The target, a bacterial nucleotidyltransferase: MFPQLIPYFRNQPVKRAYLFGSAARGEQTKDSDIDILVELDYEQGADFYQFLDMQEQLSALLNMTVDLVSANGLSPFIKPFIDQEKQLIYEKAA

The starting minibinder, 73 residues long: SEEDTEEDKELKRRMLETLIRNARYNPELQKALDEVIESGEDDLSEVLIKLMEVMIKQGYEEAYKGALELAKN

This is the structural model for those sequences.
């Protein structure tokens, strides 16, 4: 569990963030990428530049390689496989 | 611009890397990436334009229009 992620995402244009992949399955190693899925909040002005910055900032925050994926373009054929394993990290308060 | 700064080149490289990573989860983006590779296009700006146009067609125009303008520069 990565507790530093909650205060990070609170200040980002993100509706929800999830861990998926090896870390969500409990299979991560020190050399593993950390796979994070984000639902960007376009109504709050999320854009591609902010998405690029989040990937770099998350990698620095965790001192690990972060593979950041936007849920907003996620294929309907792939989404079910991610949904089966994903673990909610952050959800924006209503 | 007709000549990118080092900062612009790095930004475009980061954009490409990010789009390639997300293509694993976006078949239309992966298809566009495969077509770019097959065509032999090696102009970073042209590659980015083609890939970001996929995202725009998927409904994300506002999110990508600024980056698209940079790539068209």
């Amino acid at each position: 569990m990565f507790p530093q992620l909650i205060p990070y995402f609170r200040n980002q244009p993100v509706k929800r963030a999830y861990l998926f992949g090896s870390a969500a399955r409990g299979e991560q190693t020190k050399d593993s990428d950390i796979d994070i899925l984000v639902e960007l909040d376009y109504e709050q002005g999320a854009d591609f530049y902010q998405f690029l910055d989040m990937q770099e900032q998350l990698s620095a925050l965790l001192n690990m390689t972060v593979d950041l994926v936007s849920a907003n373009g996620l294929s309907p054929f792939i989404k079910p496989f991610i949904d089966q394993e994903k673990q909610l990290i952050y959800e924006k308060a209503a | 611009s007709e000549e990118d700064t080092e900062e612009d080149k790095e930004l475009k490289r980061r954009m490409l890397e990010t789009l390639i990573r997300n293509a694993r989860y976006n078949p239309e983006l992966q298809k566009a990436l495969d077509e770019v590779i097959e065509s032999g296009e090696d102009d970073l700006s042209e590659v980015l334009i083609k890939l970001m146009e996929v995202m725009i067609k998927q409904g994300y125009e506002e999110a990508y229009k600024g980056a698209l303008e940079l790539a068209k520069n």

The site includes a helical stretch of the target bearing the hydrophobic residues Phe48, Tyr49, Phe51 and Leu52. Beside it, a strand and loop running from Asp67 to Phe77 offer backbone groups for hydrogen bonding. The starting binder meets this surface mainly through helices 1 and 4 and their adjoining loops. All structures and binding effects here are predicted by computation, not measured in a laboratory. Each design is compared with the reference, the best design so far, which at first is the starting binder.

## Design 1

What does Tyr60Gln/Leu70Phe do to the starting binder?

Result: Computed binding goes up, and this design becomes the reference. In a binder loop, Tyr60 lies against target Tyr42, Asn72 and Gly73; the slimmer Gln60 engages just Asn72, keeping a hydrogen bond to its backbone. Binder position 70 only grazes target Tyr49 with either side chain. The contacts do not readily explain the gain.

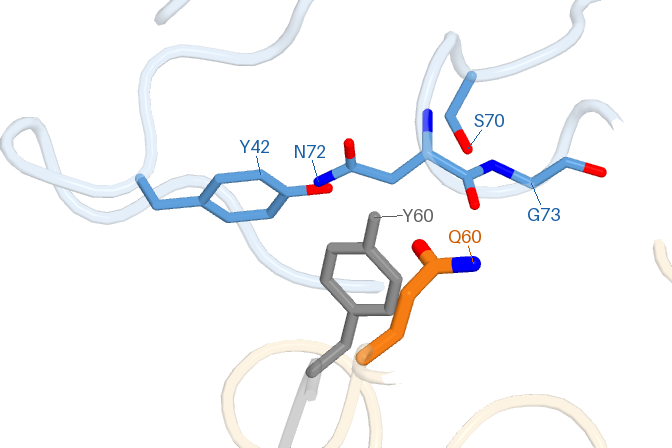
Tyr60Gln, with the old side chain gray, the new one orange, and target Tyr42, Ser70, Asn72 and Gly73 blue. Dashes in these pictures mark polar contacts in a single prediction; a bond that most other predictions lack is treated as absent in the text.

## Design 2

How does Arg14His/Met15Ser in helix 1 fare?

Result: The pair is expected to hurt. In the reference, Arg14 forms salt bridges with target Asp53 and Glu56, while Met15 rests on target Phe48, Tyr49 and Leu52. The variant cannot be placed reliably, but small, polar serine probably covers that hydrophobic patch poorly.

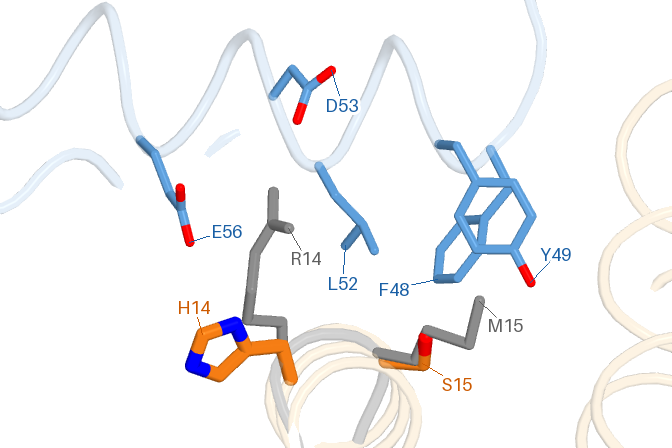
Arg14His/Met15Ser beside target Phe48, Tyr49, Leu52, Asp53 and Glu56.

## Design 3

What follows from Thr18Ser/Tyr64Phe?

Result: Computed binding is about unchanged, and the reference stays. Lacking threonine's methyl group, Ser18 in helix 1 keeps target Phe48 but loses Phe51 and Leu52. Phe64 in helix 4 meets target Phe48 as tyrosine does, suggesting that the hydroxyl is dispensable.

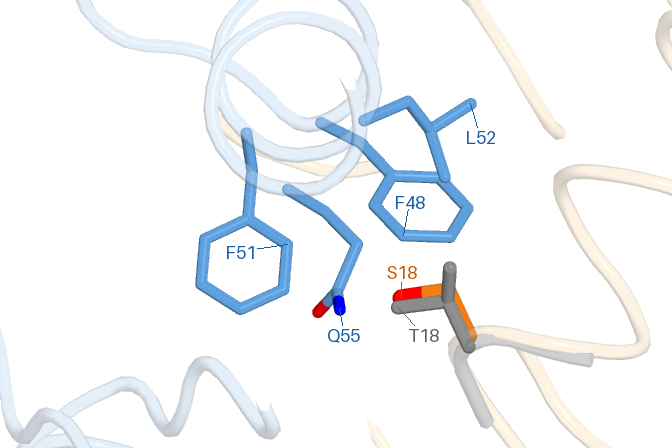
Thr18Ser with target Phe48, Phe51, Leu52 and Gln55.

## Design 4

What is the effect of Arg14Lys/Tyr64Val?

Result: Computed binding goes down. Lys14 keeps the salt bridge to target Glu56 but not to Asp53. Val64 hardly reaches target Phe48, and binder Ala67 loses touch with target Tyr49. The missing aromatic ring is a plausible cause, though neither mutation is tested alone.

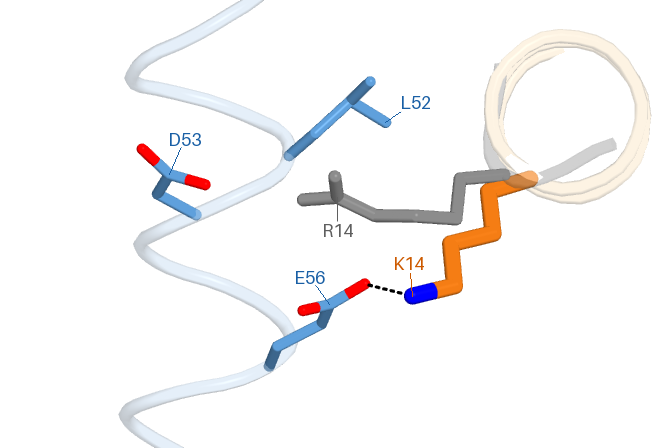
Arg14Lys near target Leu52, Asp53 and Glu56.

## Design 5

How does the binder respond to Leu19Gly/Ala63Gly?

Result: These mutations are expected to hurt. In the reference, both positions engage target Phe48, Leu19 through its side chain and Ala63 through a hydrogen bond between backbones. No dependable model of the variant complex emerges. Glycine removes packing surface and may loosen helices 1 and 4.

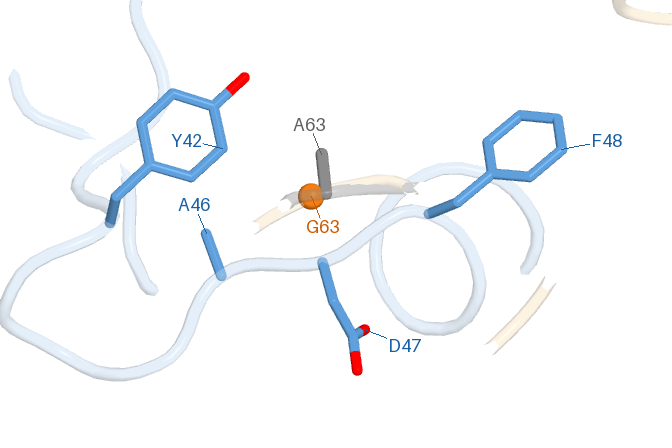
Ala63Gly with target Tyr42, Ala46, Asp47 and Phe48.

## Design 6

What happens with Gln60Lys/Ala67Leu?

Result: Computed binding goes down sharply, and the binder's placement becomes uncertain. In the reference, Gln60 bonds to the backbone of target Asn72, and Ala67 in helix 4 sits against target Tyr49. Leucine may be too bulky for that spot, although the new charge at position 60 could also contribute.

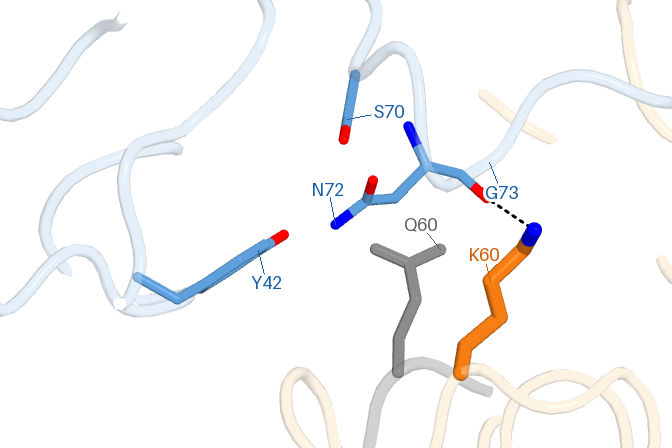
Gln60Lys beside target Tyr42, Ser70, Asn72 and Gly73.

## Design 7

How does Arg14Met/Tyr25Ile compare with the reference?

Result: It is expected to hurt badly. Reference Tyr25, at the end of helix 1, lays its ring among target Phe20, Val69, Leu74 and Ile82, and its backbone bonds to that of Ser75. Shorter, branched isoleucine may not fill this space. Position 14 also loses its charge, and there is no trustworthy structure to separate the effects.

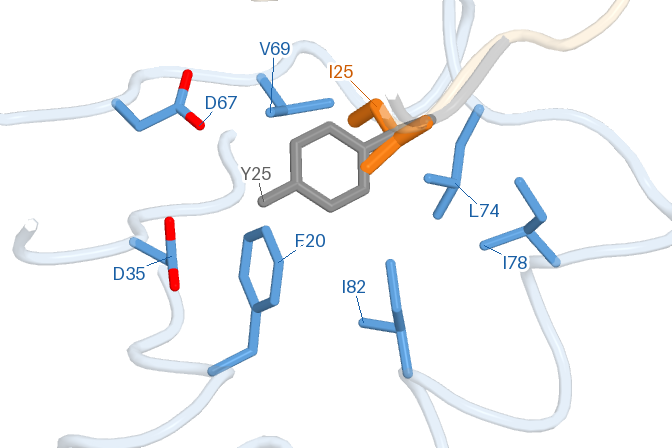
Tyr25Ile laid onto the reference pose, with target residues including Phe20, Val69, Leu74 and Ile82.

## Design 8

What about Arg14Tyr/Tyr25His at the same positions?

Result: Computed binding goes far down, with no clear binding geometry. Tyr14 cannot form arginine's salt bridges. His25 retains a ring, but a smaller, more polar one that presumably suits the target's hydrophobic Phe20 and Val69 less well.

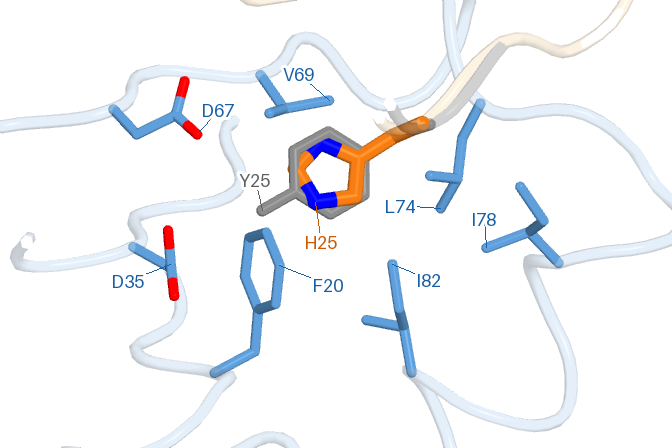
Tyr25His laid onto the reference pose, near target Phe20, Val69, Leu74 and Ile82.

## Design 9

Where does Arg14Ile/Gln60Ser lead?

Result: Computed binding goes up substantially, making this the reference. Ile14 gives up the salt bridges to target Asp53 and Glu56 and only brushes Leu52, so those bridges appear dispensable; exposed charge pairs often add little because water competes for them. Ser60 trades target Asn72 for Tyr42. Elsewhere, binder Asn22 gains a hydrogen bond to the backbone of target Ser70, binder Asn26 meets target Gly73, and the backbone of binder Gln58 bonds to target Asn72. The gain may reflect this resettling, and neither mutation can be credited alone.

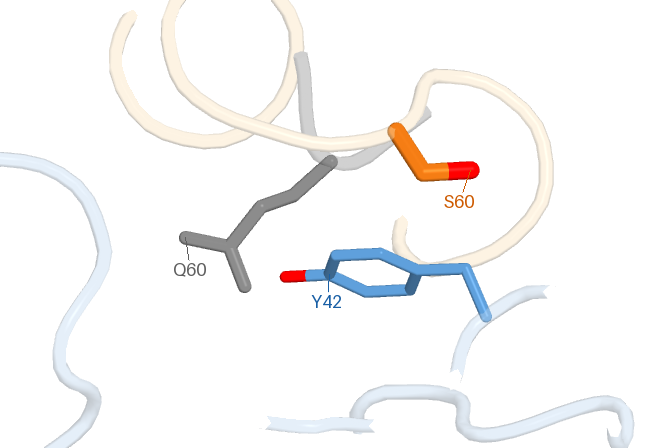
Gln60Ser beside target Tyr42, with the old binder laid onto the new pose.

## Design 10

What does Met15Arg/Phe70Leu do?

Result: The change is expected to hurt. Arg15 gains a salt bridge to target Asp53 but loses methionine's contact with Phe48, and binder Leu19 shifts from target Phe48 to Leu52. Leu70 makes no lasting contact. The new charge pair seems a poor exchange for covering Phe48.

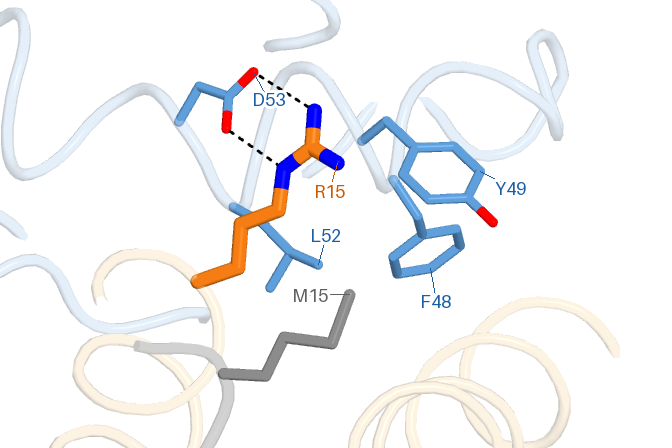
Met15Arg with target Phe48, Tyr49, Leu52 and Asp53.

## Design 11

How does Leu11Ala/Gly59Ser turn out?

Result: Computed binding goes down steeply, and the complex cannot be modelled with confidence. In the reference, Leu11 only skims target Tyr49 and Leu52, as Gly59 does target Tyr42 and Asn72, so contacts explain little. Leucine may support helix 1, or the loop may need a bend that glycine allows.

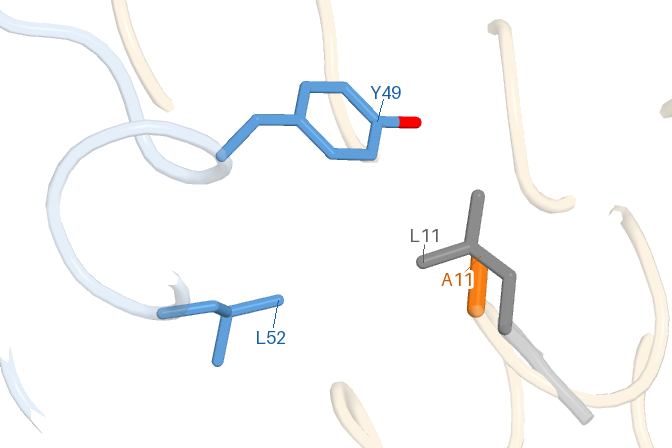
Leu11Ala near target Tyr49 and Leu52.

## Design 12

What comes of Met15Pro/Asn22Tyr?

Result: Together they are expected to hurt greatly, and no reliable pose is found. Proline probably distorts helix 1 while removing methionine's cover of target Phe48, Tyr49 and Leu52. Bulky tyrosine is unlikely to reproduce the hydrogen bonds from Asn22 to the backbone of target Leu68 and Ser70.

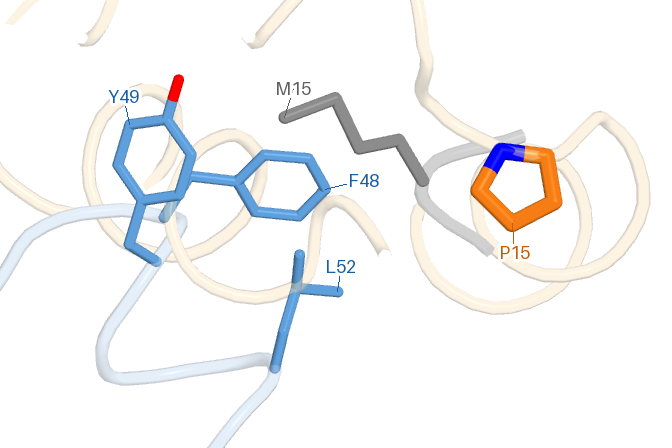
Met15Pro laid onto the reference pose, with target Phe48, Tyr49 and Leu52.

## Design 13

What is the effect of Pro27Tyr/Ser60Gln?

Result: The pair is expected to help, and this design becomes the reference. At the start of helix 2, Tyr27 keeps proline's contact with target Ser75 and reaches the aromatic Phe77 too. Where Ser60 only lies against target Tyr42, the longer Gln60 touches and hydrogen bonds to both Tyr42 and Asn72. Binder Asn26 also gains a bond to the backbone of target Gly73. These additions seem to outweigh hydrogen bonds lost by binder Thr18 and Gln58.

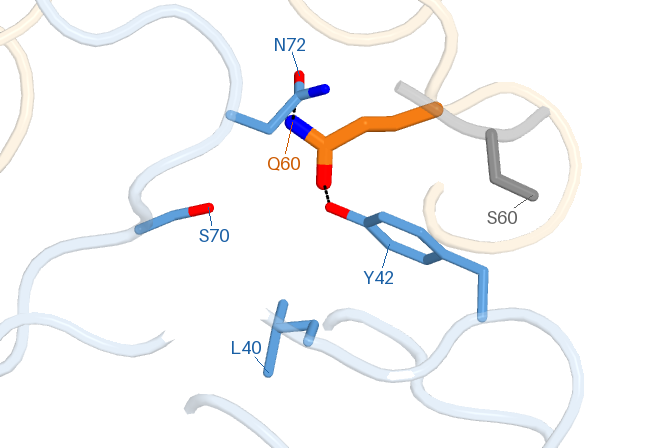
Ser60Gln with target Leu40, Tyr42, Ser70 and Asn72.

## Design 14

How does Asn22Val/Ala67Tyr fare?

Result: Computed binding goes down markedly. Val22 still touches target Phe51 but has no amide to bond with the backbone of Leu68 and Ser70. Tyr67 loses alanine's contacts with target Phe48 and Tyr49 and merely grazes Glu43, suggesting that the ring does not fit. Binder Met15 also loses target Phe48, and binder Gln60 loses target Tyr42.

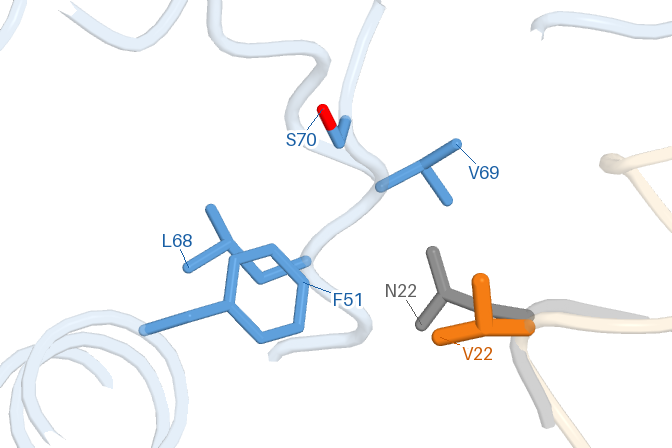
Asn22Val beside target Phe51, Leu68, Val69 and Ser70.

## Design 15

What happens with Asn22Ile/Tyr25Trp?

Result: This design is expected to hurt binding severely. Its placement is unresolved, so the reasons are inferred: isoleucine's side chain cannot hydrogen bond to the target strand, and tryptophan may be too large where Tyr25 meets target Phe20 and Val69.

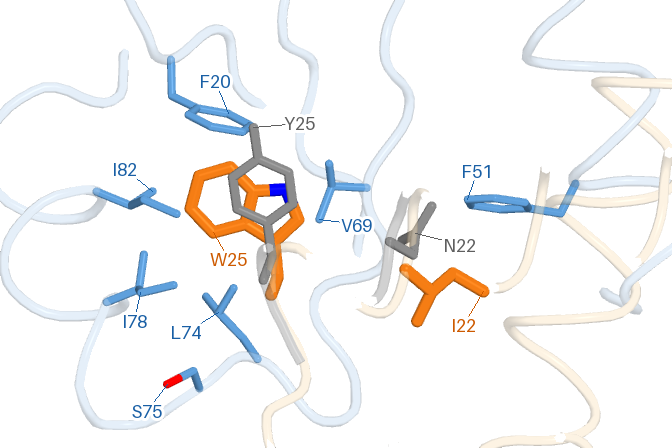
Asn22Ile/Tyr25Trp laid onto the reference pose, with target residues including Phe20, Phe51, Val69 and Ser75.

## Design 16

What does Asn26Ser/Tyr27His change?

Result: Computed binding goes down a long way. In the loop after helix 1, Ser26 keeps the hydrogen bond to target Gly73 but no longer nestles against it. His27 loses target Phe77 and scarcely reaches Ser75. Binder Thr18 and Gln60 also lose target Phe48 and Tyr42, respectively, so the smaller side chains may unsettle the wider interface.

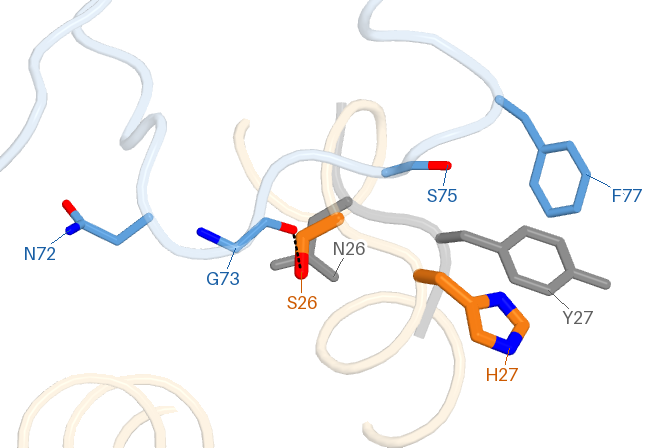
Asn26Ser/Tyr27His with target Asn72, Gly73, Ser75 and Phe77.

## Design 17

How does Glu10Lys/Tyr27Pro compare?

Result: It is expected to hurt considerably. Pro27 retains target Ser75 but loses Phe77, and binder Gln60 loses its hydrogen bond to target Asn72 and its packing against Tyr42. Position 10 in helix 1 has no stable target contact in either form. That points toward the missing tyrosine, though the charge reversal could act indirectly.

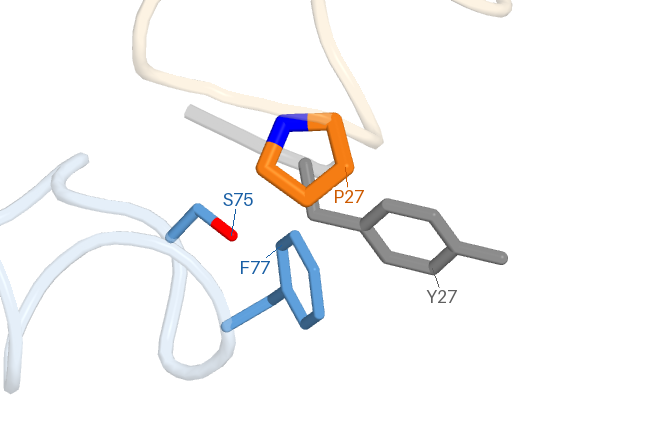
Tyr27Pro beside target Ser75 and Phe77.

## Design 18

What follows from Asn26Thr/Tyr27Ser?

Result: Computed binding goes down heavily, leaving no well-defined complex. Serine is probably too short to reach target Phe77 as Tyr27 does, and branched threonine may fit against target Gly73 less well than Asn26.

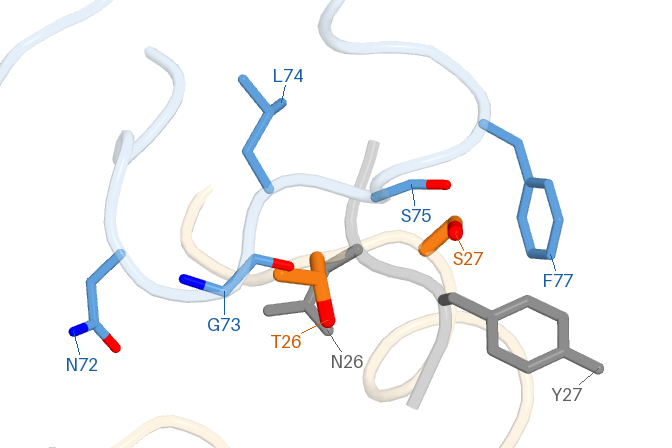
Asn26Thr/Tyr27Ser laid onto the reference pose, near target Gly73, Ser75 and Phe77.

## Design 19

How does the binder respond to Leu19Ala/Ala67Ser?

Result: The mutations are expected to hurt a great deal. In the reference, Leu19 touches target Phe48, and Ala67 touches both Phe48 and Tyr49. The variant's pose is uncertain, but shortening one side chain and making the other polar plausibly weakens the packing around these rings.

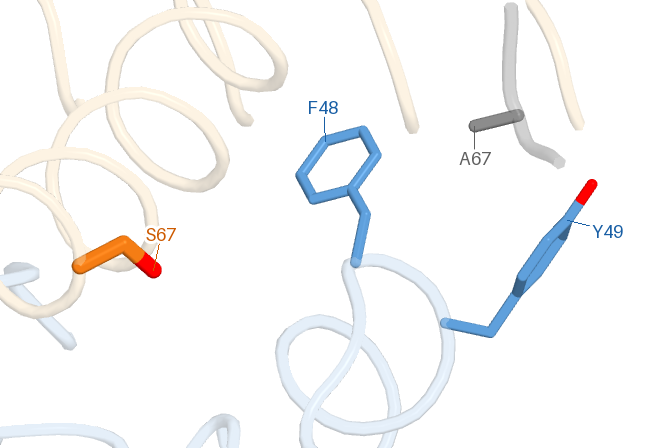
Ala67Ser laid onto the reference pose, with target Phe48 and Tyr49.

## What does this target want from a binder?

The best design overall is design 13, which carries Arg14Ile/Pro27Tyr/Tyr60Gln/Leu70Phe relative to the start and has far better computed binding.

Its sequence: SEEDTEEDKELKRIMLETLIRNARYNYELQKALDEVIESGEDDLSEVLIKLMEVMIKQGQEEAYKGALEFAKN

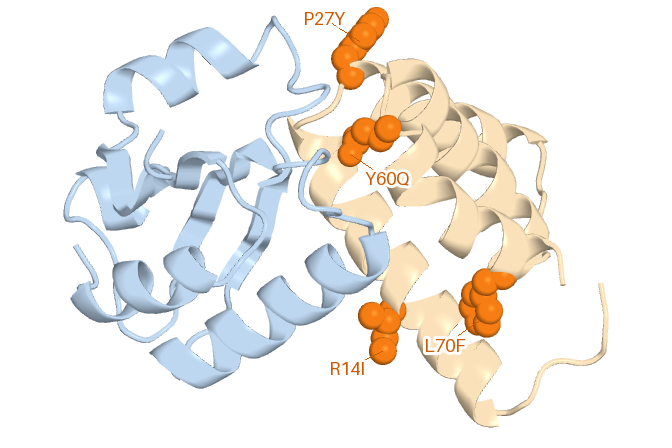
The whole final complex, with the target pale blue, the binder pale orange, and side chains that differ from the start as orange spheres.

The predictions favor a close hydrophobic cover for target Phe48 and its neighbors, supplied by binder Met15, Thr18, Leu19, Tyr64 and Ala67. Positions 15 and 19 appear to need sizeable nonpolar side chains, position 64 an aromatic ring, and position 67 something small and nonpolar. Ser18 and Phe64 are tolerated together. Binder Ala63 adds a hydrogen bond between its backbone and that of target Phe48.

Along the target's strand and loops, the predictions favor amide side chains: binder Asn22 for the backbone of target Leu68 and Ser70, Asn26 for target Gly73, and Gln60 for target Tyr42 and Asn72, though serine is also workable at 60. They favor tyrosine at binder position 25, against target Phe20 and Val69, and at 27, against target Ser75 and Phe77. Binder position 14 needs no salt bridge when it holds isoleucine.

The designs with lower computed binding suggest avoiding glycine or proline within the contact helices, polar residues at 15, bulk at 67, loss of the amide at 22 or 26, and replacement of Tyr25 or Tyr27. Changing Leu11 and Gly59 together is also costly despite their light contacts. Because every design changes two residues, these preferences for single positions remain inferences.